Side-chain swaps in a minibinder against a phenylacetic acid degradation protein

The target was a bacterial phenylacetic acid degradation protein. Its binding site combined a largely nonpolar surface, formed by helices and neighboring strands, with several charged and polar side chains. The binder was a helical miniprotein of 77 residues. All structures and binding effects described here were computed, and none was measured.

Target sequence: MDGSGFFAKIVRGELPQAPIATLLGWKFVDFDAEQQVIKVEMQARPEFLNPAGLIHGGMLAAMLDETLSPALAATLGPGEFAPTLEIKVNFVSPAKVGRIFGTGRIVSRGRSICFLEGQLHDEQATLLATGSATSKIGRSR

Starting binder sequence: MTELERTMALVVRRAEKNGQEDIARLVRKVLRFSERGGRLDQPNIFFLYLMANQLAQAVDDPEAKRAAQRLQDILDQ

In the starting model, the binder's second helix lay along target D30 and A33, while its third helix faced target F7, V11, F28, F31 and A74. Each trial was compared with the reference, meaning the best design up to that point. Swaps always refer to binder residues.

Trial 1, N44A/L48I, was predicted to weaken binding. In the third helix, binder N44 had touched target A33 and hydrogen-bonded to target Q36, whereas binder L48 had no consistent partner. The variant could not be placed reliably on the target. Alanine cannot make that hydrogen bond, which may have mattered, but the two swaps were not tested separately.

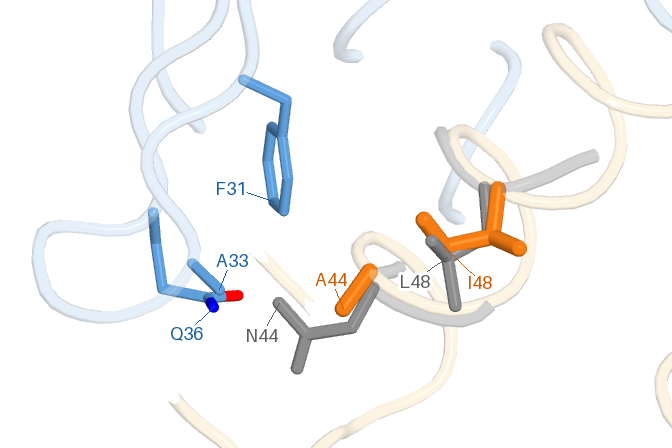
N44A/L48I is shown near target F31, A33 and Q36, with old side chains in gray, new ones in orange and target residues in blue. Dashes in these pictures mark polar contacts in a single prediction; the text follows the consensus of the predictions, so the two can differ.

In trial 2, L26R was predicted to weaken binding greatly. Binder L26, in the second helix, had rested against target D30. Arginine might seem a natural partner for that aspartate, yet no dependable model of the complex emerged. With target F28 also nearby, the position probably suited a nonpolar side chain better than a charged one.

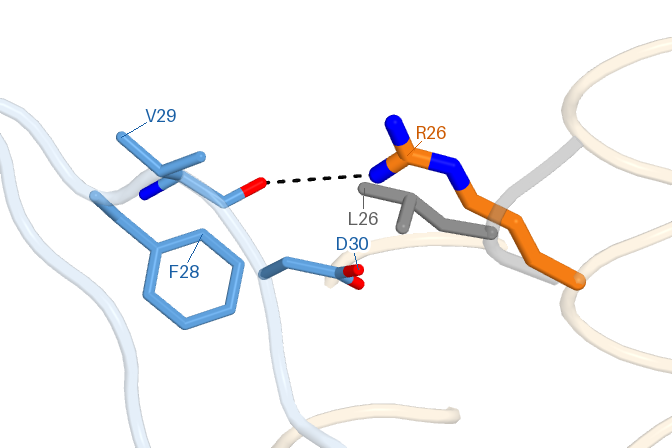
L26R is shown with target F28, V29 and D30.

Trial 3 made the swap L26F, which was predicted to strengthen binding. Where leucine had met only target D30, phenylalanine also reached target F28 and F31, suggesting that its broad ring fitted this aromatic patch better. Binder D22 gained a salt bridge to target K27, and binder K29 and Q42 gained hydrogen bonds to the backbone of target F31 and T75, respectively. Contacts with target A33 were lost. This variant became the reference.

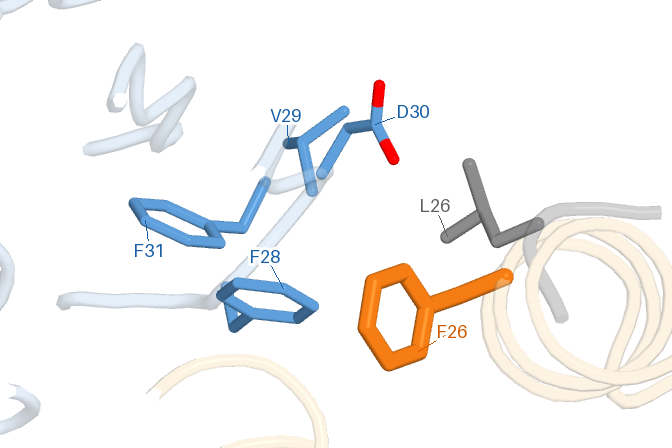
L26F is shown with target F28, V29, D30 and F31.

F47M, in trial 4, was predicted to weaken binding sharply. From the third helix, binder F47 had nestled among target F28, F31, I38 and A74. Methionine kept the other partners but missed A74, and losses elsewhere included the salt bridge to target K27. A flexible chain, though nonpolar, apparently filled this pocket less well than a rigid ring.

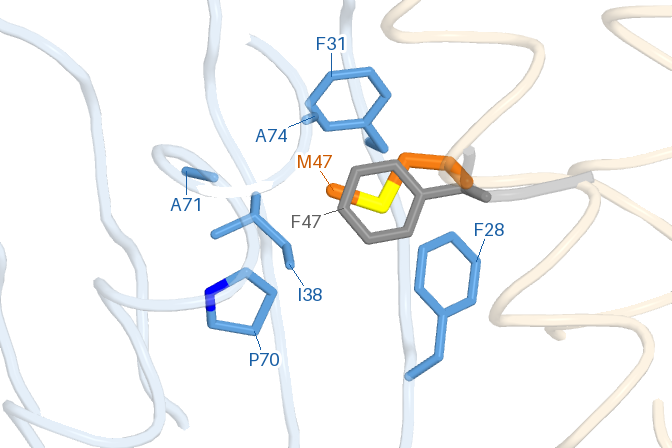
F47M is shown among target F28, F31, I38, P70 and A74.

Trial 5 tested F47D, and binding was predicted to weaken greatly. No trustworthy arrangement was found for the variant, so its contacts were unknown. Aspartate is short and charged, and burying it in the nonpolar pocket would be expected to strip away its water while leaving much of the ring's space empty.

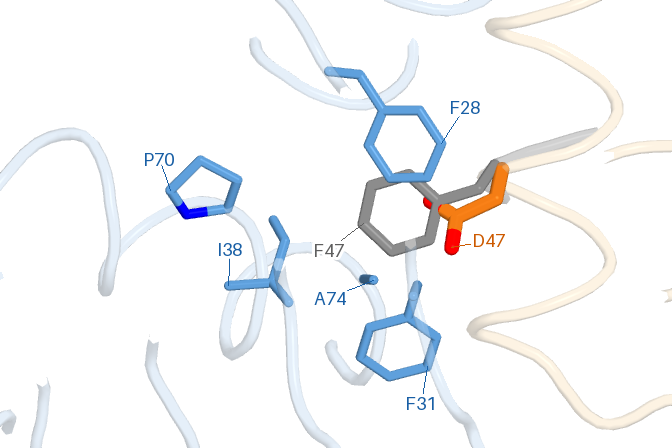
F47D, laid onto the earlier design's pose, is shown with target F28, F31, I38, P70 and A74.

With K29V in trial 6, the prediction was for much weaker binding. Binder K29 had reached from the second helix to form a salt bridge with target D30 and a hydrogen bond with the backbone of target F31. Valine's short, uncharged side chain can supply neither, a likely explanation, although the variant's placement was uncertain.

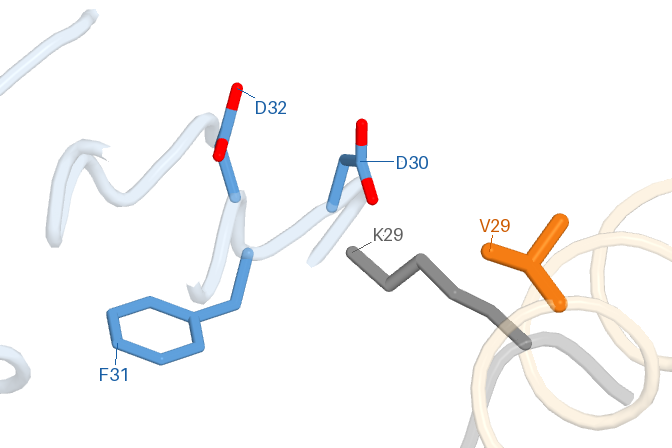
K29V is shown beside target D30, F31 and D32.

Trial 7 combined F26L/F46E and was predicted to weaken binding severely. The first swap undid the gain of trial 3. The second put a charge where binder F46 had lain against target F7, V11, A73 and A74, all nonpolar. Both could have contributed, but the complex was not reliably modelled and the effect of F46E alone was unknown.

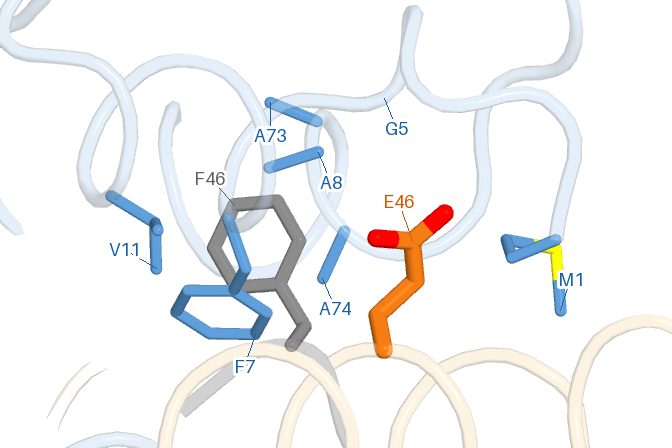
F46E is shown with target F7, A8, V11, A73 and A74.

In trial 8, F47L was predicted to weaken binding by a wide margin. Leucine preserved the nonpolar character of the position, but the variant had no well-defined placement. As with methionine, the result suggested that the pocket around target F28, F31 and I38 selected for size and shape as well as hydrophobicity.

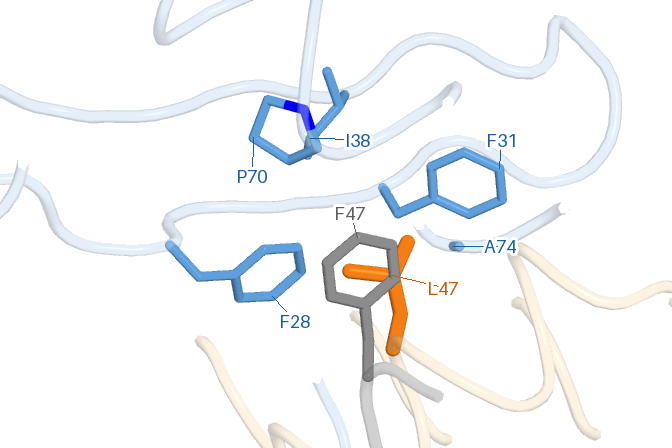
F47L is shown among target F28, F31, I38, P70 and A74.

Q42W, the swap in trial 9, was predicted to weaken binding greatly. At the start of the third helix, binder Q42 had hydrogen-bonded to the backbone of target A74, T75 and L76. Glutamine's amide can both donate and accept hydrogen bonds, and bulky tryptophan probably could not reproduce that fit. The new model was too uncertain to confirm this.

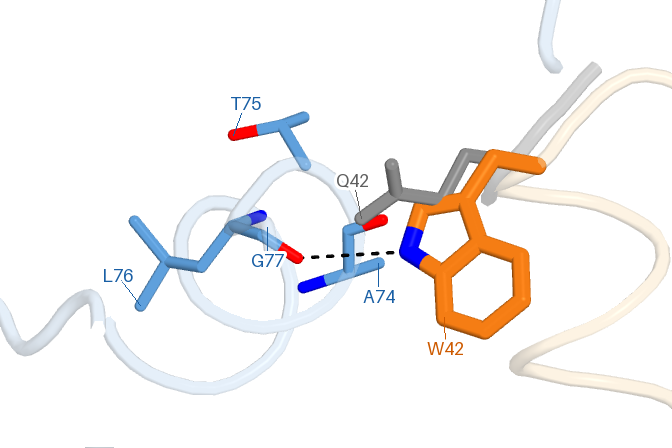
Q42W is shown beside target A74, T75, L76 and G77.

Trial 10 introduced N44T/I45M, which was predicted to strengthen binding greatly. Binder T44 only grazed target F31 and A33, as asparagine had in the reference. Binder M45, however, reached target F7, whereas isoleucine had made no lasting contact. The binder also shifted, so that its Q42 left target T75 and met target F6 and F7, its Y49 left target R12, and its D22 approached the similarly charged target E41. Better coverage of the target's aromatic rings may have outweighed those costs, though neither swap could be credited alone. Both were carried into the new reference.

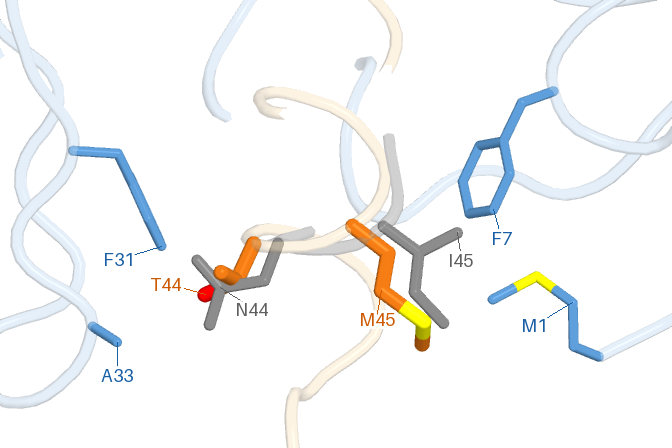
N44T/I45M is shown with target M1, F7, F31 and A33.

For trial 11, F47Y was predicted to weaken binding. Tyrosine retained the ring's contacts with target F28, F31, I38 and A74, and it hydrogen-bonded to the backbone of target P70, which phenylalanine had simply touched. Meanwhile, binder Q42 returned to target T75 from target F6 and F7, and binder M45 lost target F7. Accommodating the hydroxyl may have disturbed the wider interface more than the new bond repaid.

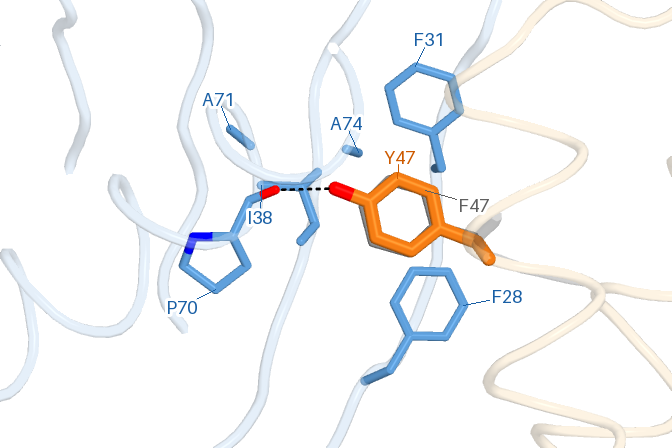
F47Y is shown among target F28, F31, I38, P70 and A74.

Trial 12 tested Q77V, and the prediction was weaker binding. Q77, the binder's last residue, had no stable contact, and valine merely brushed target R12. These local contacts explained little. The cost may have been indirect, since binder Q42 again lost target F6 and F7, and binder M45 lost target F7.

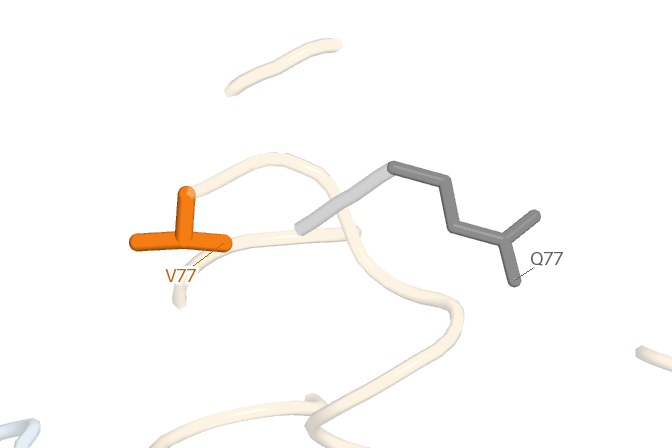
Q77V is shown with the old binder laid onto the new pose and no target residue close enough to draw.

Y49M/N53I, in trial 13, was predicted to weaken binding sharply. In the third helix, binder Y49 had covered target F7, A8 and V11, while binder N53 had no regular partner. Losing the tyrosine ring from that nonpolar surface was a plausible cause, but the swaps came together and the variant could not be positioned with confidence.

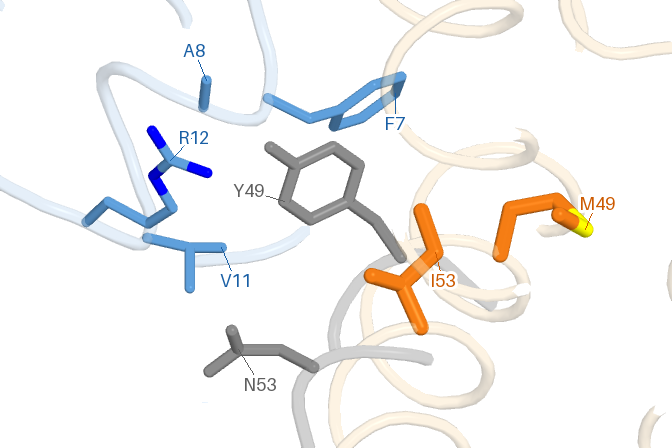
Y49M/N53I, laid onto the earlier design's pose, is shown with target F7, A8, V11 and R12.

In trial 14, M51A was predicted to strengthen binding. Alanine still touched target F28, as methionine had. About a turn along the third helix, binder Q54 now met target K27 and F28 and hydrogen-bonded to the latter's backbone. Trimming the side chain may have let its neighbor settle against the target strand. The swap was kept in the reference.

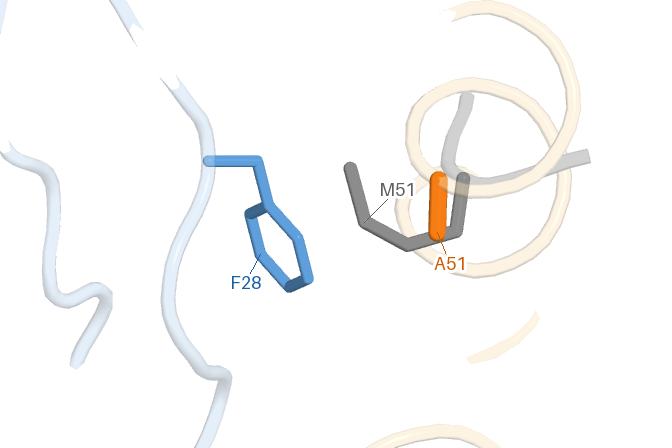
M51A is shown beside target F28.

Trial 15, D76E, was predicted to leave binding about the same. In the fourth helix, binder D76 had touched target G5 and F7 and hydrogen-bonded to the backbone of target F6 and F7. Glutamate kept these interactions, added contact with target F6 and bonded to the backbone of target A8. The extra contacts brought no clear benefit, perhaps because they competed with water.

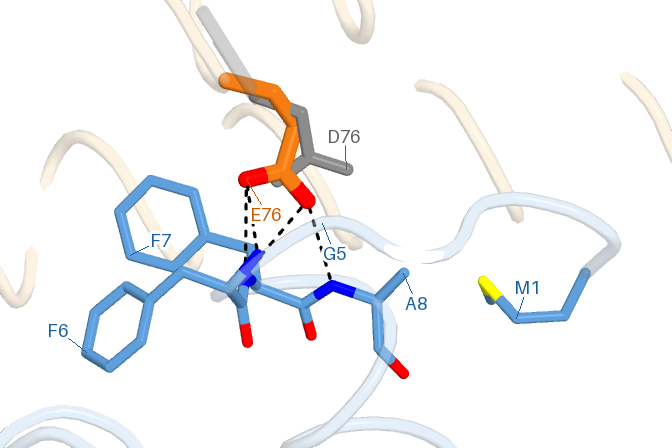
D76E is shown with target M1, G5, F6, F7 and A8.

With D22V/F26R in trial 16, binding was predicted to weaken greatly. Binder D22 had touched target V29 near the negative charge of target E41, so valine might have relieved some repulsion. However, binder F26 had lain against target F28 and F31, an unpromising setting for arginine. No reliable complex was obtained. Trial 2 pointed toward arginine as a cause, without clearing D22V.

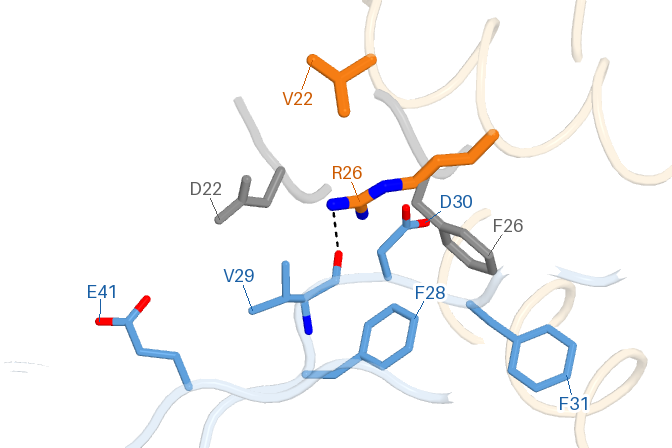
D22V/F26R is shown with target F28, V29, D30, F31 and E41.

Trial 17 applied F47L to the current reference and was predicted to weaken binding. Leucine held on to target F28, F31 and I38 but lost target P70 and A74, apparently being too short to span the pocket from strands to helix. The penalty was smaller than in trial 8, possibly because the surrounding interface now offered more support.

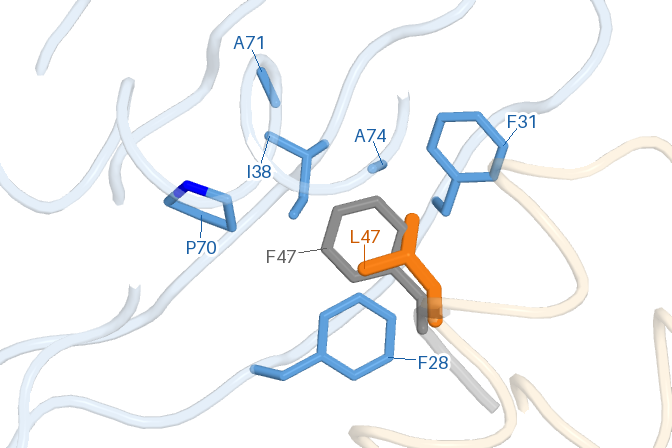
F47L is shown with target F28, F31, I38, P70, A71 and A74.

K29R/D76S, in trial 18, left predicted binding essentially unchanged. Arginine preserved lysine's salt bridge to target D30 and its hydrogen bond to the backbone of target F31. Serine gave up aspartate's contacts with target G5, F6 and F7. Unless opposing effects cancelled, either positive residue served at binder position 29, and position 76 contributed little.

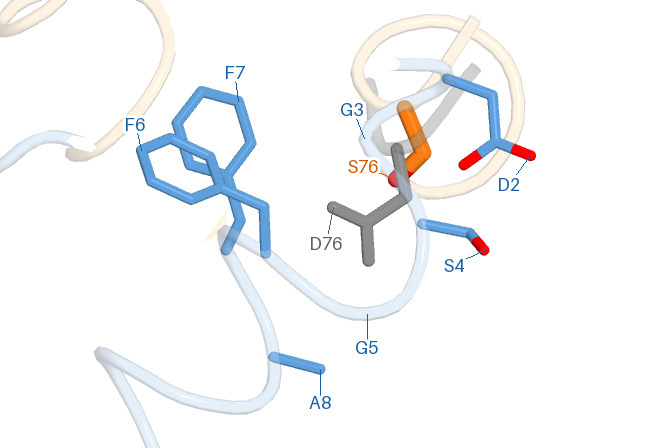
D76S is shown near target G5, F6, F7 and A8.

Trial 19 made the swap V12T, with no appreciable change in predicted binding. Neither valine nor the similarly shaped threonine engaged the target from this position in the first helix, and the reference stayed as it was.

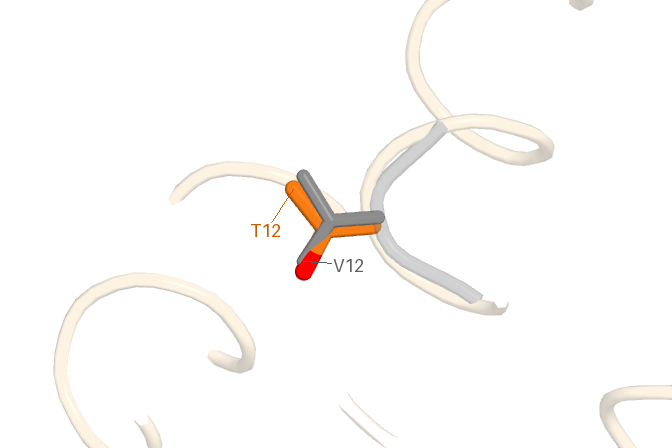
V12T is shown with no target residue close enough to draw.

The best design overall was the variant from trial 14. It carried L26F/N44T/I45M/M51A and was predicted to bind much more strongly than the starting design.

Final binder sequence: MTELERTMALVVRRAEKNGQEDIARFVRKVLRFSERGGRLDQPTMFFLYLAANQLAQAVDDPEAKRAAQRLQDILDQ

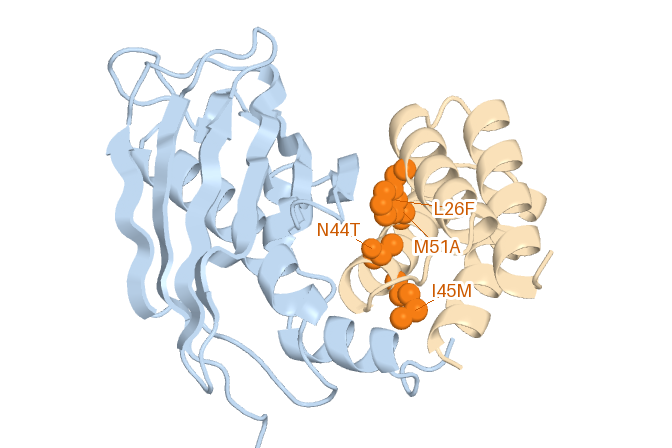
The whole final complex is shown with the target in pale blue, the binder in pale orange and side chains that differ from the start as orange spheres.

For this target, the predictions favored an aromatic core supported by well-placed polar groups. Binder position 47 preferred phenylalanine, spanning target F28, F31, I38, P70 and A74, and position 26 preferred phenylalanine against target F28 and F31. Binder F46 and Y49 covered the surface around target F7 and V11, although each was replaced only alongside another swap. Binder T44 and M45 were favored as a pair, as was a small alanine at position 51. The favored polar groups were a long, positive side chain at binder position 29, facing target D30, and glutamine at position 42, bonding to the target backbone.

The predictions argued against arginine at binder position 26, valine at 29, tryptophan at 42, valine at 77 and every replacement tried at 47, even tyrosine. They gave little reward for an added hydrogen bond as such, and favored keeping the binder close against the target's aromatic rings.